The target was a ParB-like nuclease domain-containing protein from Actinomycetes, possibly a single domain of it.

Target sequence: MTKDSDKGHDGNPVLWHGEPEEHDYPAAGRYLSLLTDDARAAAIVESLRLAPVTHHVAKDILRASGLPLLTRDNPHVASDLAKIADGRPLSPVLLVRGDLDAGVAAQIADGYHRVCASYLTDENTDIPVKLVAPIGPGPSRSLEP

Starting minibinder: QFPPDFTSADHLDQIEFRIRQGQLTDLGGIFRKLWDWAEEAVRRGYLSPDDAYDQLAAIGEQLRRAAQ

This is the structural model for those sequences.
Amino acid sequence: MTKDSDKGHDGNPVLWHGEPEEHDYPAAGRYLSLLTDDARAAAIVESLRLAPVTHHVAKDILRASGLPLLTRDNPHVASDLAKIADGRPLSPVLLVRGDLDAGVAAQIADGYHRVCASYLTDENTDIPVKLVAPIGPGPSRSLEP
Amino acid sequence: QFPPDFTSADHLDQIEFRIRQGQLTDLGGIFRKLWDWAEEAVRRGYLSPDDAYDQLAAIGEQLRRAAQ
Repeated sequence: MTKDSDKGHDGNPVLWHGEPEEHDYPAAGRYLSLLTDDARAAAIVESLRLAPVTHHVAKDILRASGLPLLTRDNPHVASDLAKIADGRPLSPVLLVRGDLDAGVAAQIADGYHRVCASYLTDENTDIPVKLVAPIGPGPSRSLEP
Repeated sequence: QFPPDFTSADHLDQIEFRIRQGQLTDLGGIFRKLWDWAEEAVRRGYLSPDDAYDQLAAIGEQLRRAAQ
């Protein structure tokens, strides 16, 4: 099987780094600390550092997060579109899983404008992500086996 | 420790949307956190005091508008 020849990333209009840049993790931590306490935000960031890179398409990321599509009127989306046009790679996106039963949307801890720019290029753009579960409130979480 | 741009536009657009939707309501806590980050960036020399002031003022106006 030759997945490099005609599947997956063939024709992907966006170039990506293989891993997030180191400064992306503290940035994600700052965002998450507005949503939960500092200790949980830090724990989630460490989980993101350790997570493998996987892939999800731009439209699915936006739908799971419940965030609107920002367009080129947004100067940061325009900047990311310019990077795409110049063939400059983007940093992978950092995601935190929501909770479907609780009605909590996924969080784009880092990379919202990059998702929007990718979507505007092609809604099915395959985006490298690190995706982790949120850290629960206490040791009695039922998610443990 | 902090990168030169503590006010990642990515985060600001998300924060604004979450405030507008009522999903994030503690504006005082948010501003205190942003203020603390800006002060640390200035102390470490990553951001000039004038740039920090301008960014915090702009963020404050944007978030207050999103809340009401």

All structures and outcomes here were computed, not measured, with each design judged at its predicted interface.

## Lys33 to Met

With Lys33 to Met, the binder was predicted to bind less avidly, and the starting design remained the parent. In helix 2, lysine had rested against target Ser33 and Leu34 and formed a salt bridge with target Asp38. Methionine kept the packing but had no charge for the bridge, a likely reason for the drop. Binder His11 also lost its hydrogen bond to the backbone of target Ala27.

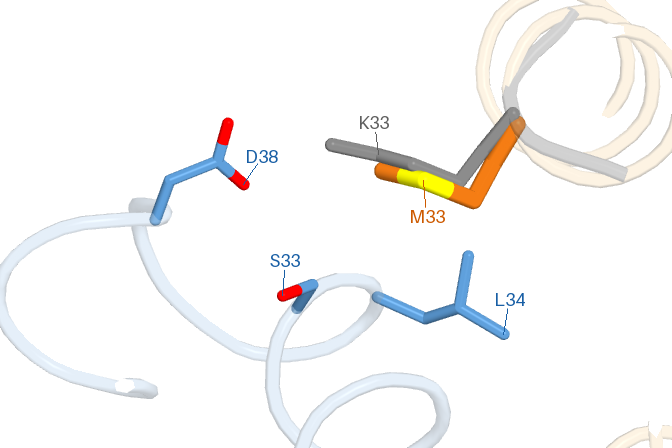
Lys33 to Met beside target Ser33, Leu34 and Asp38, with the old side chain gray, the new one orange and target residues blue. These views use one predicted model apiece and draw its polar contacts as dashes; only those that persist from model to model count as bonds in the text.

## Ala9 to Pro

For Ala9 to Pro, the prediction was essentially unchanged binding, so the parent stayed. Both residues touched target His76, and binder Lys33 added a hydrogen bond to the backbone of target Ser33. Proline was probably tolerated because this position lies near the start of helix 1, where its ring disrupts little.

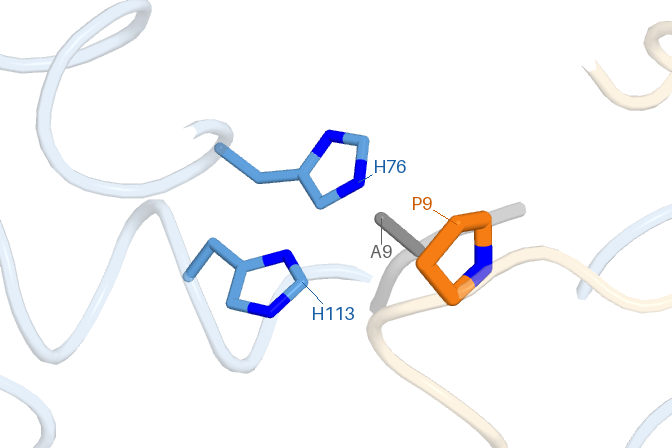
Ala9 to Pro, with target His76 and His113.

## Phe2 to Glu, Asp13 to Tyr, Ile30 to Gln

Phe2 to Glu, Asp13 to Tyr and Ile30 to Gln seemed to hurt modelled binding badly and were dropped. The complex could not be placed reliably, so only the old contacts offered clues. Phe2 had lain against target Arg30, while Ile30 only grazed target Leu34. Asp13, in helix 1, had hydrogen-bonded to target Asn74 and His113 while touching Leu70 and Tyr112. A bulky tyrosine may not have fitted there, but no substitution could be blamed alone.

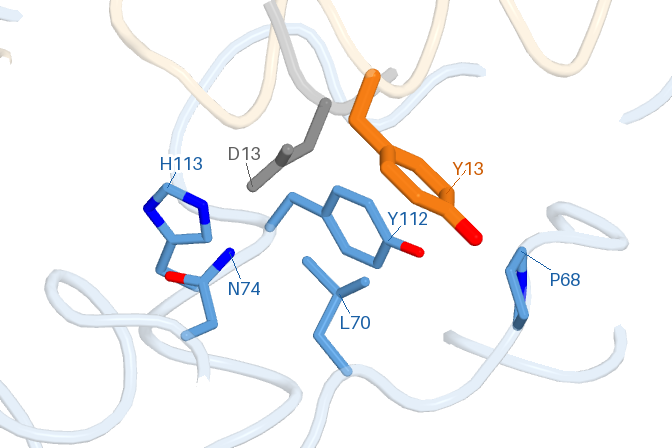
Asp13 to Tyr among target Leu70, Asn74, Tyr112 and His113.

## Gln14 to Ile, Trp37 to Leu, Ala57 to Gln

The computed consequence of Gln14 to Ile, Trp37 to Leu and Ala57 to Gln was a gain in binding, and this design became the parent. Ile14 gave up glutamine's hydrogen bonds to target Tyr31 and the Ile108 backbone, but still nestled among target Tyr31, Leu67, Ile108 and Tyr112. These largely hydrophobic surroundings plausibly suited a nonpolar side chain, though its contribution was not isolated.

Leu37 kept tryptophan's contact with target Arg30 but no longer reached target Leu34. Position 57, in helix 3, made no lasting contact either way. Binder His11 lost its hydrogen bond to the target Ala27 backbone.

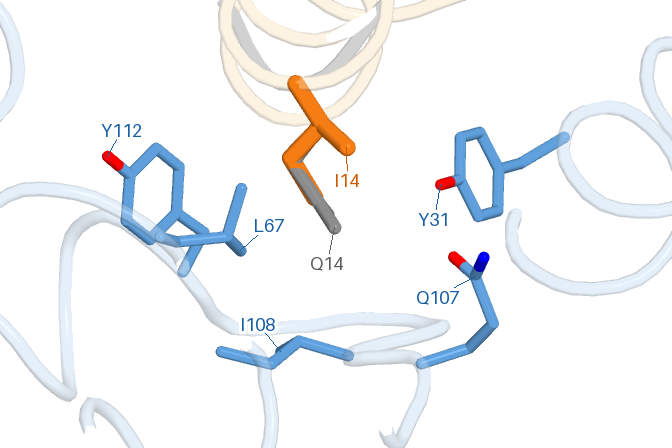
Gln14 to Ile among target Tyr31, Leu67, Ile108 and Tyr112.

## Asp13 to Tyr, Phe17 to Asn, Leu34 to Phe

With Asp13 to Tyr, Phe17 to Asn and Leu34 to Phe, the binder was expected to bind far less avidly, and the parent was kept. No dependable pose emerged. The substitutions removed Asp13's hydrogen-bonding carboxylate, took away the ring that covered target Leu67 and Pro68, and enlarged binder Leu34 where it met the target's own Leu34. Tyr13 had again coincided with a lost pose, though again in company.

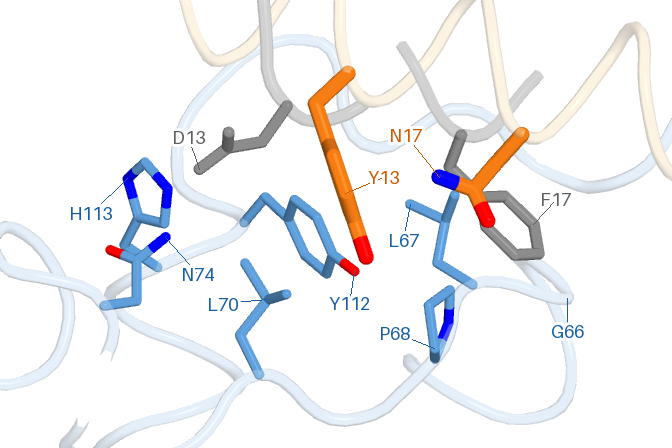
Asp13 to Tyr and Phe17 to Asn, with target Leu67, Pro68, Asn74, Tyr112 and His113.

## Asp10 to Tyr, Lys33 to Tyr, Leu34 to Gln

Asp10 to Tyr, Lys33 to Tyr and Leu34 to Gln drew a prediction of sharply reduced binding and were discarded. The model found no convincing placement. Despite lying near the like-charged target Asp110, binder Asp10 had hydrogen-bonded to the backbone of target Gly111 and Tyr112, which tyrosine would struggle to reproduce. The design also removed the charge that paired with target Asp38 and put a polar group at a leucine-to-leucine contact.

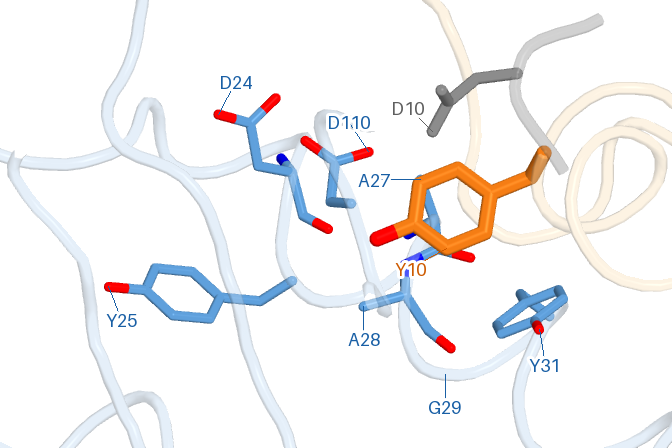
Asp10 to Tyr, with the variant laid onto the parent's pose, near target Ala27, Tyr31 and Asp110.

## Leu37 to Glu

Leu37 to Glu appeared to hurt predicted binding and was not kept. Glutamate still lay against target Arg30 but formed no salt bridge, while binder Asp10 gained a hydrogen bond to target His113. The contacts left the decline unexplained, though this site may prefer nonpolar packing along the arginine's side chain.

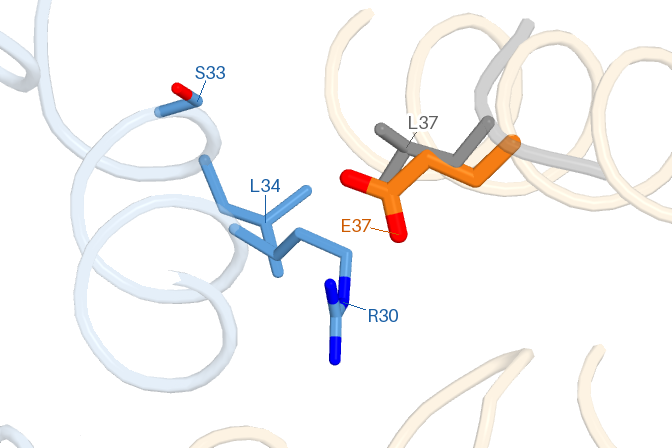
Leu37 to Glu beside target Arg30, Ser33 and Leu34.

## Asp10 to Tyr, Phe17 to Val, Arg18 to Gln

The modelled effect of Asp10 to Tyr, Phe17 to Val and Arg18 to Gln was a large loss of binding, so the parent stood. Tyr10 held no persistent contact, forfeiting aspartate's backbone hydrogen bonds. The smaller Val17 reached target Pro68 but not Leu67. Arg18 had touched target Leu67 and hydrogen-bonded to the Ser65 backbone, whereas glutamine bonded to target Gln107. Binder His11 and Ile14 also came away from target Ala27 and Ile108, respectively, suggesting that helix 1 had shifted.

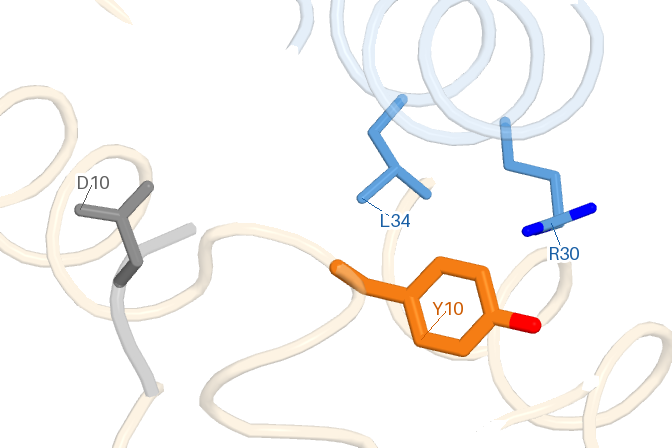
Asp10 to Tyr, with the parent laid onto the new pose, shown with target Arg30 and Leu34.

## Phe17 to His, Ile30 to Asp, Leu37 to Lys

With Phe17 to His, Ile30 to Asp and Leu37 to Lys, predicted avidity fell steeply, and the parent was retained. The pose was too uncertain to read new contacts. Each substitution made a hydrophobic position polar or charged: 17 by target Leu67 and Pro68, 30 near target Leu34, and 37 against target Arg30, which might have repelled lysine.

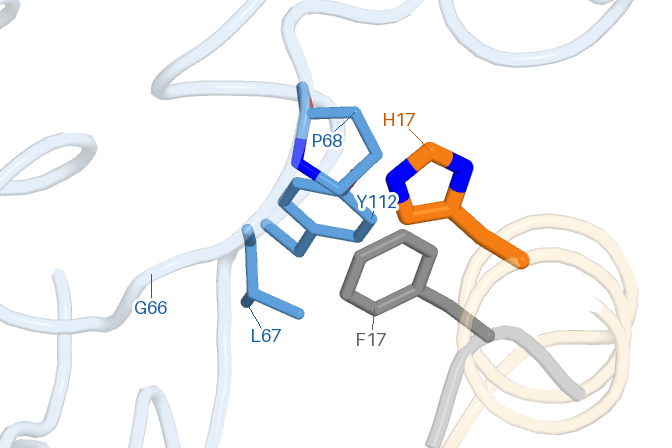
Phe17 to His, with the variant laid onto the parent's pose, by target Leu67, Pro68 and Tyr112.

## Pro4 to Tyr, Ile14 to Gln, Gln62 to Arg

For Pro4 to Tyr, Ile14 to Gln and Gln62 to Arg, the computed verdict was reduced binding, and none was carried forward. Tyr4 reached target Arg30 from the N-terminal loop, where proline had made no stable contact, and position 62 stayed off the interface. Gln14 recovered its hydrogen bonds to target Tyr31 and the Ile108 backbone. These may not have repaid the cost of burying an amide, although the other substitutions clouded that reading.

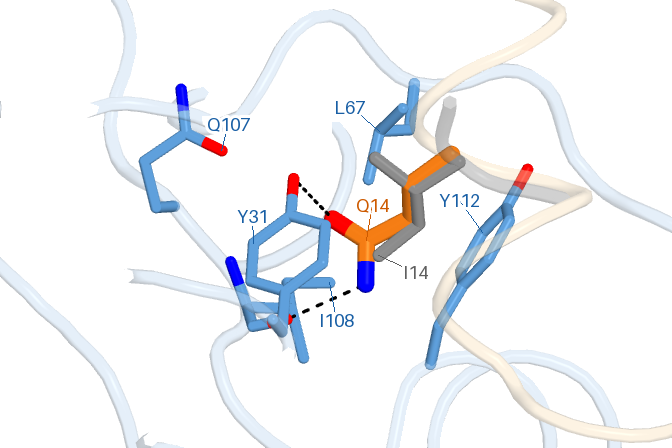
Ile14 to Gln among target Tyr31, Leu67, Ile108 and Tyr112.

## Ala9 to Leu

Ala9 to Leu seemed to weaken binding in the model and was set aside. Leucine still touched target His76. However, binder His11 lost its contact with target Ala27 and its hydrogen bond to the Ala109 backbone, and binder Ile14 left target Ile108. The larger side chain may have nudged helix 1 out of position.

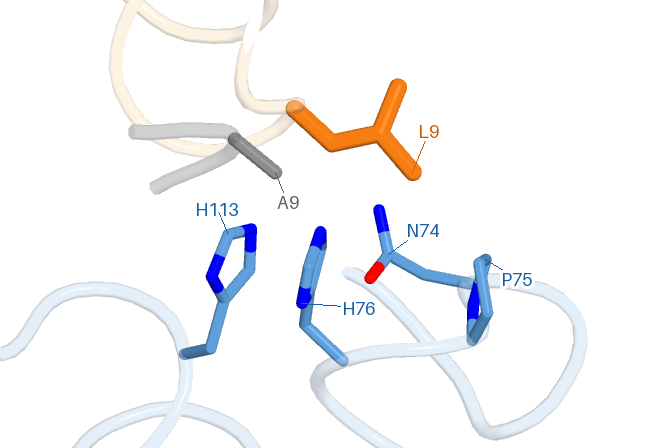
Ala9 to Leu near target Asn74, Pro75, His76 and His113.

## Thr7 to Leu

The predicted result of Thr7 to Leu was a gain in binding, making this design the parent. Threonine, in the loop before helix 1, had no consistent target contact. Leucine reached target Tyr31 and Leu34, and probably helped by covering more of that hydrophobic patch.

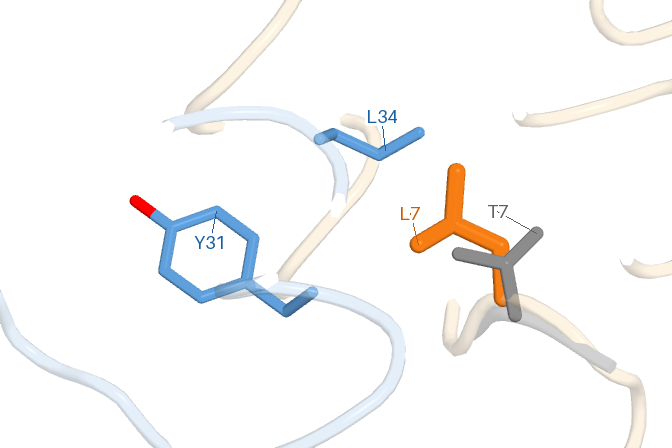
Thr7 to Leu beside target Tyr31 and Leu34.

## Ala9 to Pro, Ile15 to Leu, Gly60 to Met

With Ala9 to Pro, Ile15 to Leu and Gly60 to Met, the binder was expected to bind more avidly, and all were carried forward. Pro9 still met target His76, Leu15 still met target Tyr31 and Leu34, and position 60 stayed clear of the target, so the contacts did not explain the gain. Pro9 alone had been neutral in an earlier parent. Leucine and methionine favor helices more than the residues they replaced, which might have steadied the fold.

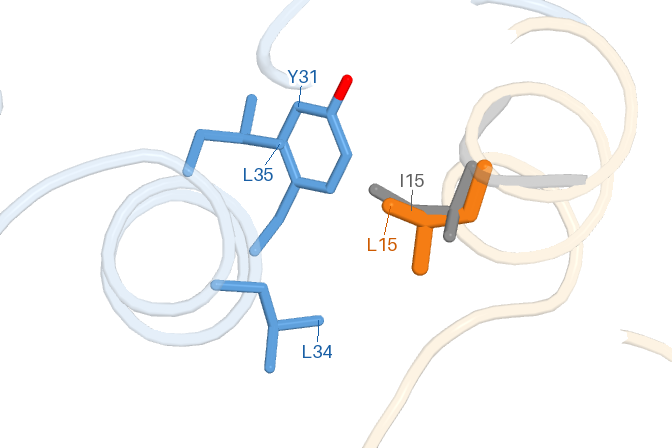
Ile15 to Leu beside target Tyr31, Leu34 and Leu35.

## Pro4 to Tyr, Leu12 to Val

Pro4 to Tyr and Leu12 to Val were predicted to enhance binding, and the design became the parent. Unlike proline, Tyr4 hydrogen-bonded to target Arg30, as did the backbone of binder Asp5 in this design. Position 12 made no regular contact before or after. Binder Asp10 lost its packing with target Gly111 and a hydrogen bond to the His113 backbone. A better-anchored loop was a plausible explanation, but Tyr4 was never tested alone and had earlier appeared in a poorer design.

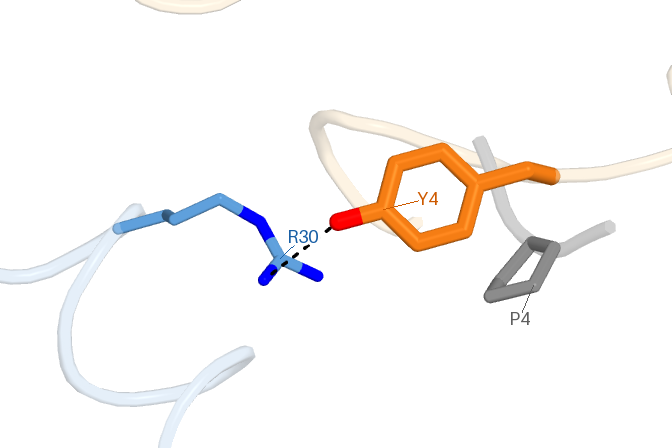
Pro4 to Tyr beside target Arg30.

## Pro9 to Asp, Asp13 to Gly, Ile14 to Val

Pro9 to Asp, Asp13 to Gly and Ile14 to Val appeared to hurt computed binding, leaving the parent in place. Asp9 added a hydrogen bond to target His76. Binder Asp10 regained the contacts just lost but stopped packing against target His113. Gly13 surrendered all of aspartate's contacts, including the bonds to target Asn74 and His113, and the shorter Val14 no longer reached target Ile108. Those losses probably outweighed the additions.

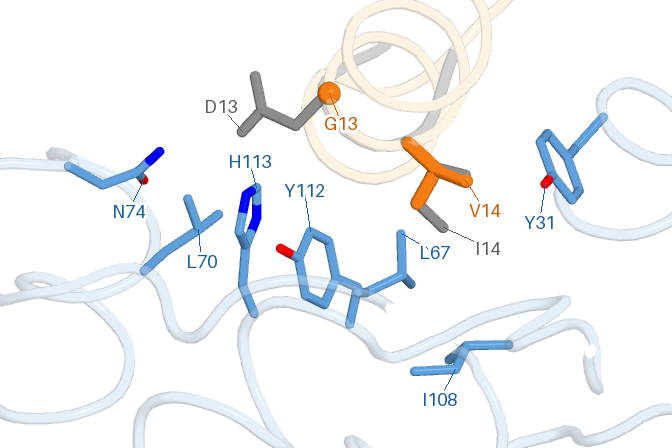
Ile14 to Val and Asp13 to Gly, with target Tyr31, Leu67, Asn74, Ile108, Tyr112 and His113.

## Phe6 to Gln, Arg18 to Phe

Phe6 to Gln and Arg18 to Phe brought a large predicted loss of binding and were not adopted. Position 6 kept its backbone hydrogen bond to target Arg30. Phe18 still touched target Leu67 but could not supply arginine's bond to the Ser65 backbone, and binder Ile14 lost target Ile108. Losing that polar anchor may have mattered, as might any role of the Phe6 ring within the binder.

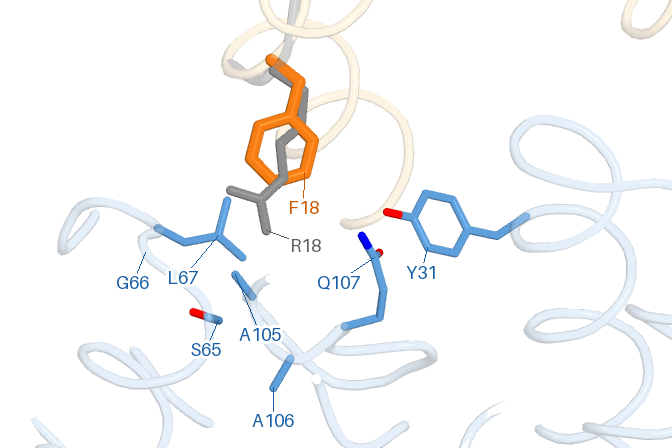
Arg18 to Phe near target Ser65, Gly66, Leu67 and Ala106.

## What the predictions favored

The best design was the parent made by Pro4 to Tyr and Leu12 to Val. It also carried Leu7, Pro9, Ile14, Leu15, Leu37, Gln57 and Met60. Its interface was confidently modelled, and it was predicted to bind far better than the start.

Final minibinder: QFPYDFLSPDHVDILEFRIRQGQLTDLGGIFRKLWDLAEEAVRRGYLSPDDAYDQLQAIMEQLRRAAQ

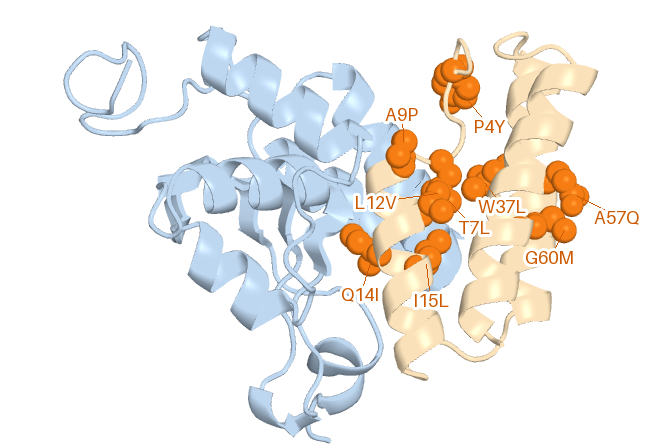
The whole final complex, with the target pale blue, the binder pale orange and side chains that differ from the start as orange spheres.

The predictions favored hydrophobic coverage of target Tyr31, Leu34, Leu67, Pro68, Ile108 and Tyr112, supplied by binder Leu7, Ile14, Leu15, Phe17 and Leu34. Of the improvements, only Leu7 was isolated.

Around that coverage, they favored keeping polar anchors: binder Asp10 at the backbone of target Gly111 and Tyr112, Asp13 at target Asn74 and His113, Arg18 at the target Ser65 backbone, and Lys33 at target Asp38. In the best design, target Arg30 was held by binder Tyr4, the adjoining loop backbone and Leu37.

Single substitutions argued against leucine at binder position 9, where compact alanine or proline fitted, against methionine at 33 and against glutamate at 37. Combined substitutions argued, less conclusively, against tyrosine at 10 or 13, smaller or polar residues at 14 or 17, and replacing Arg18.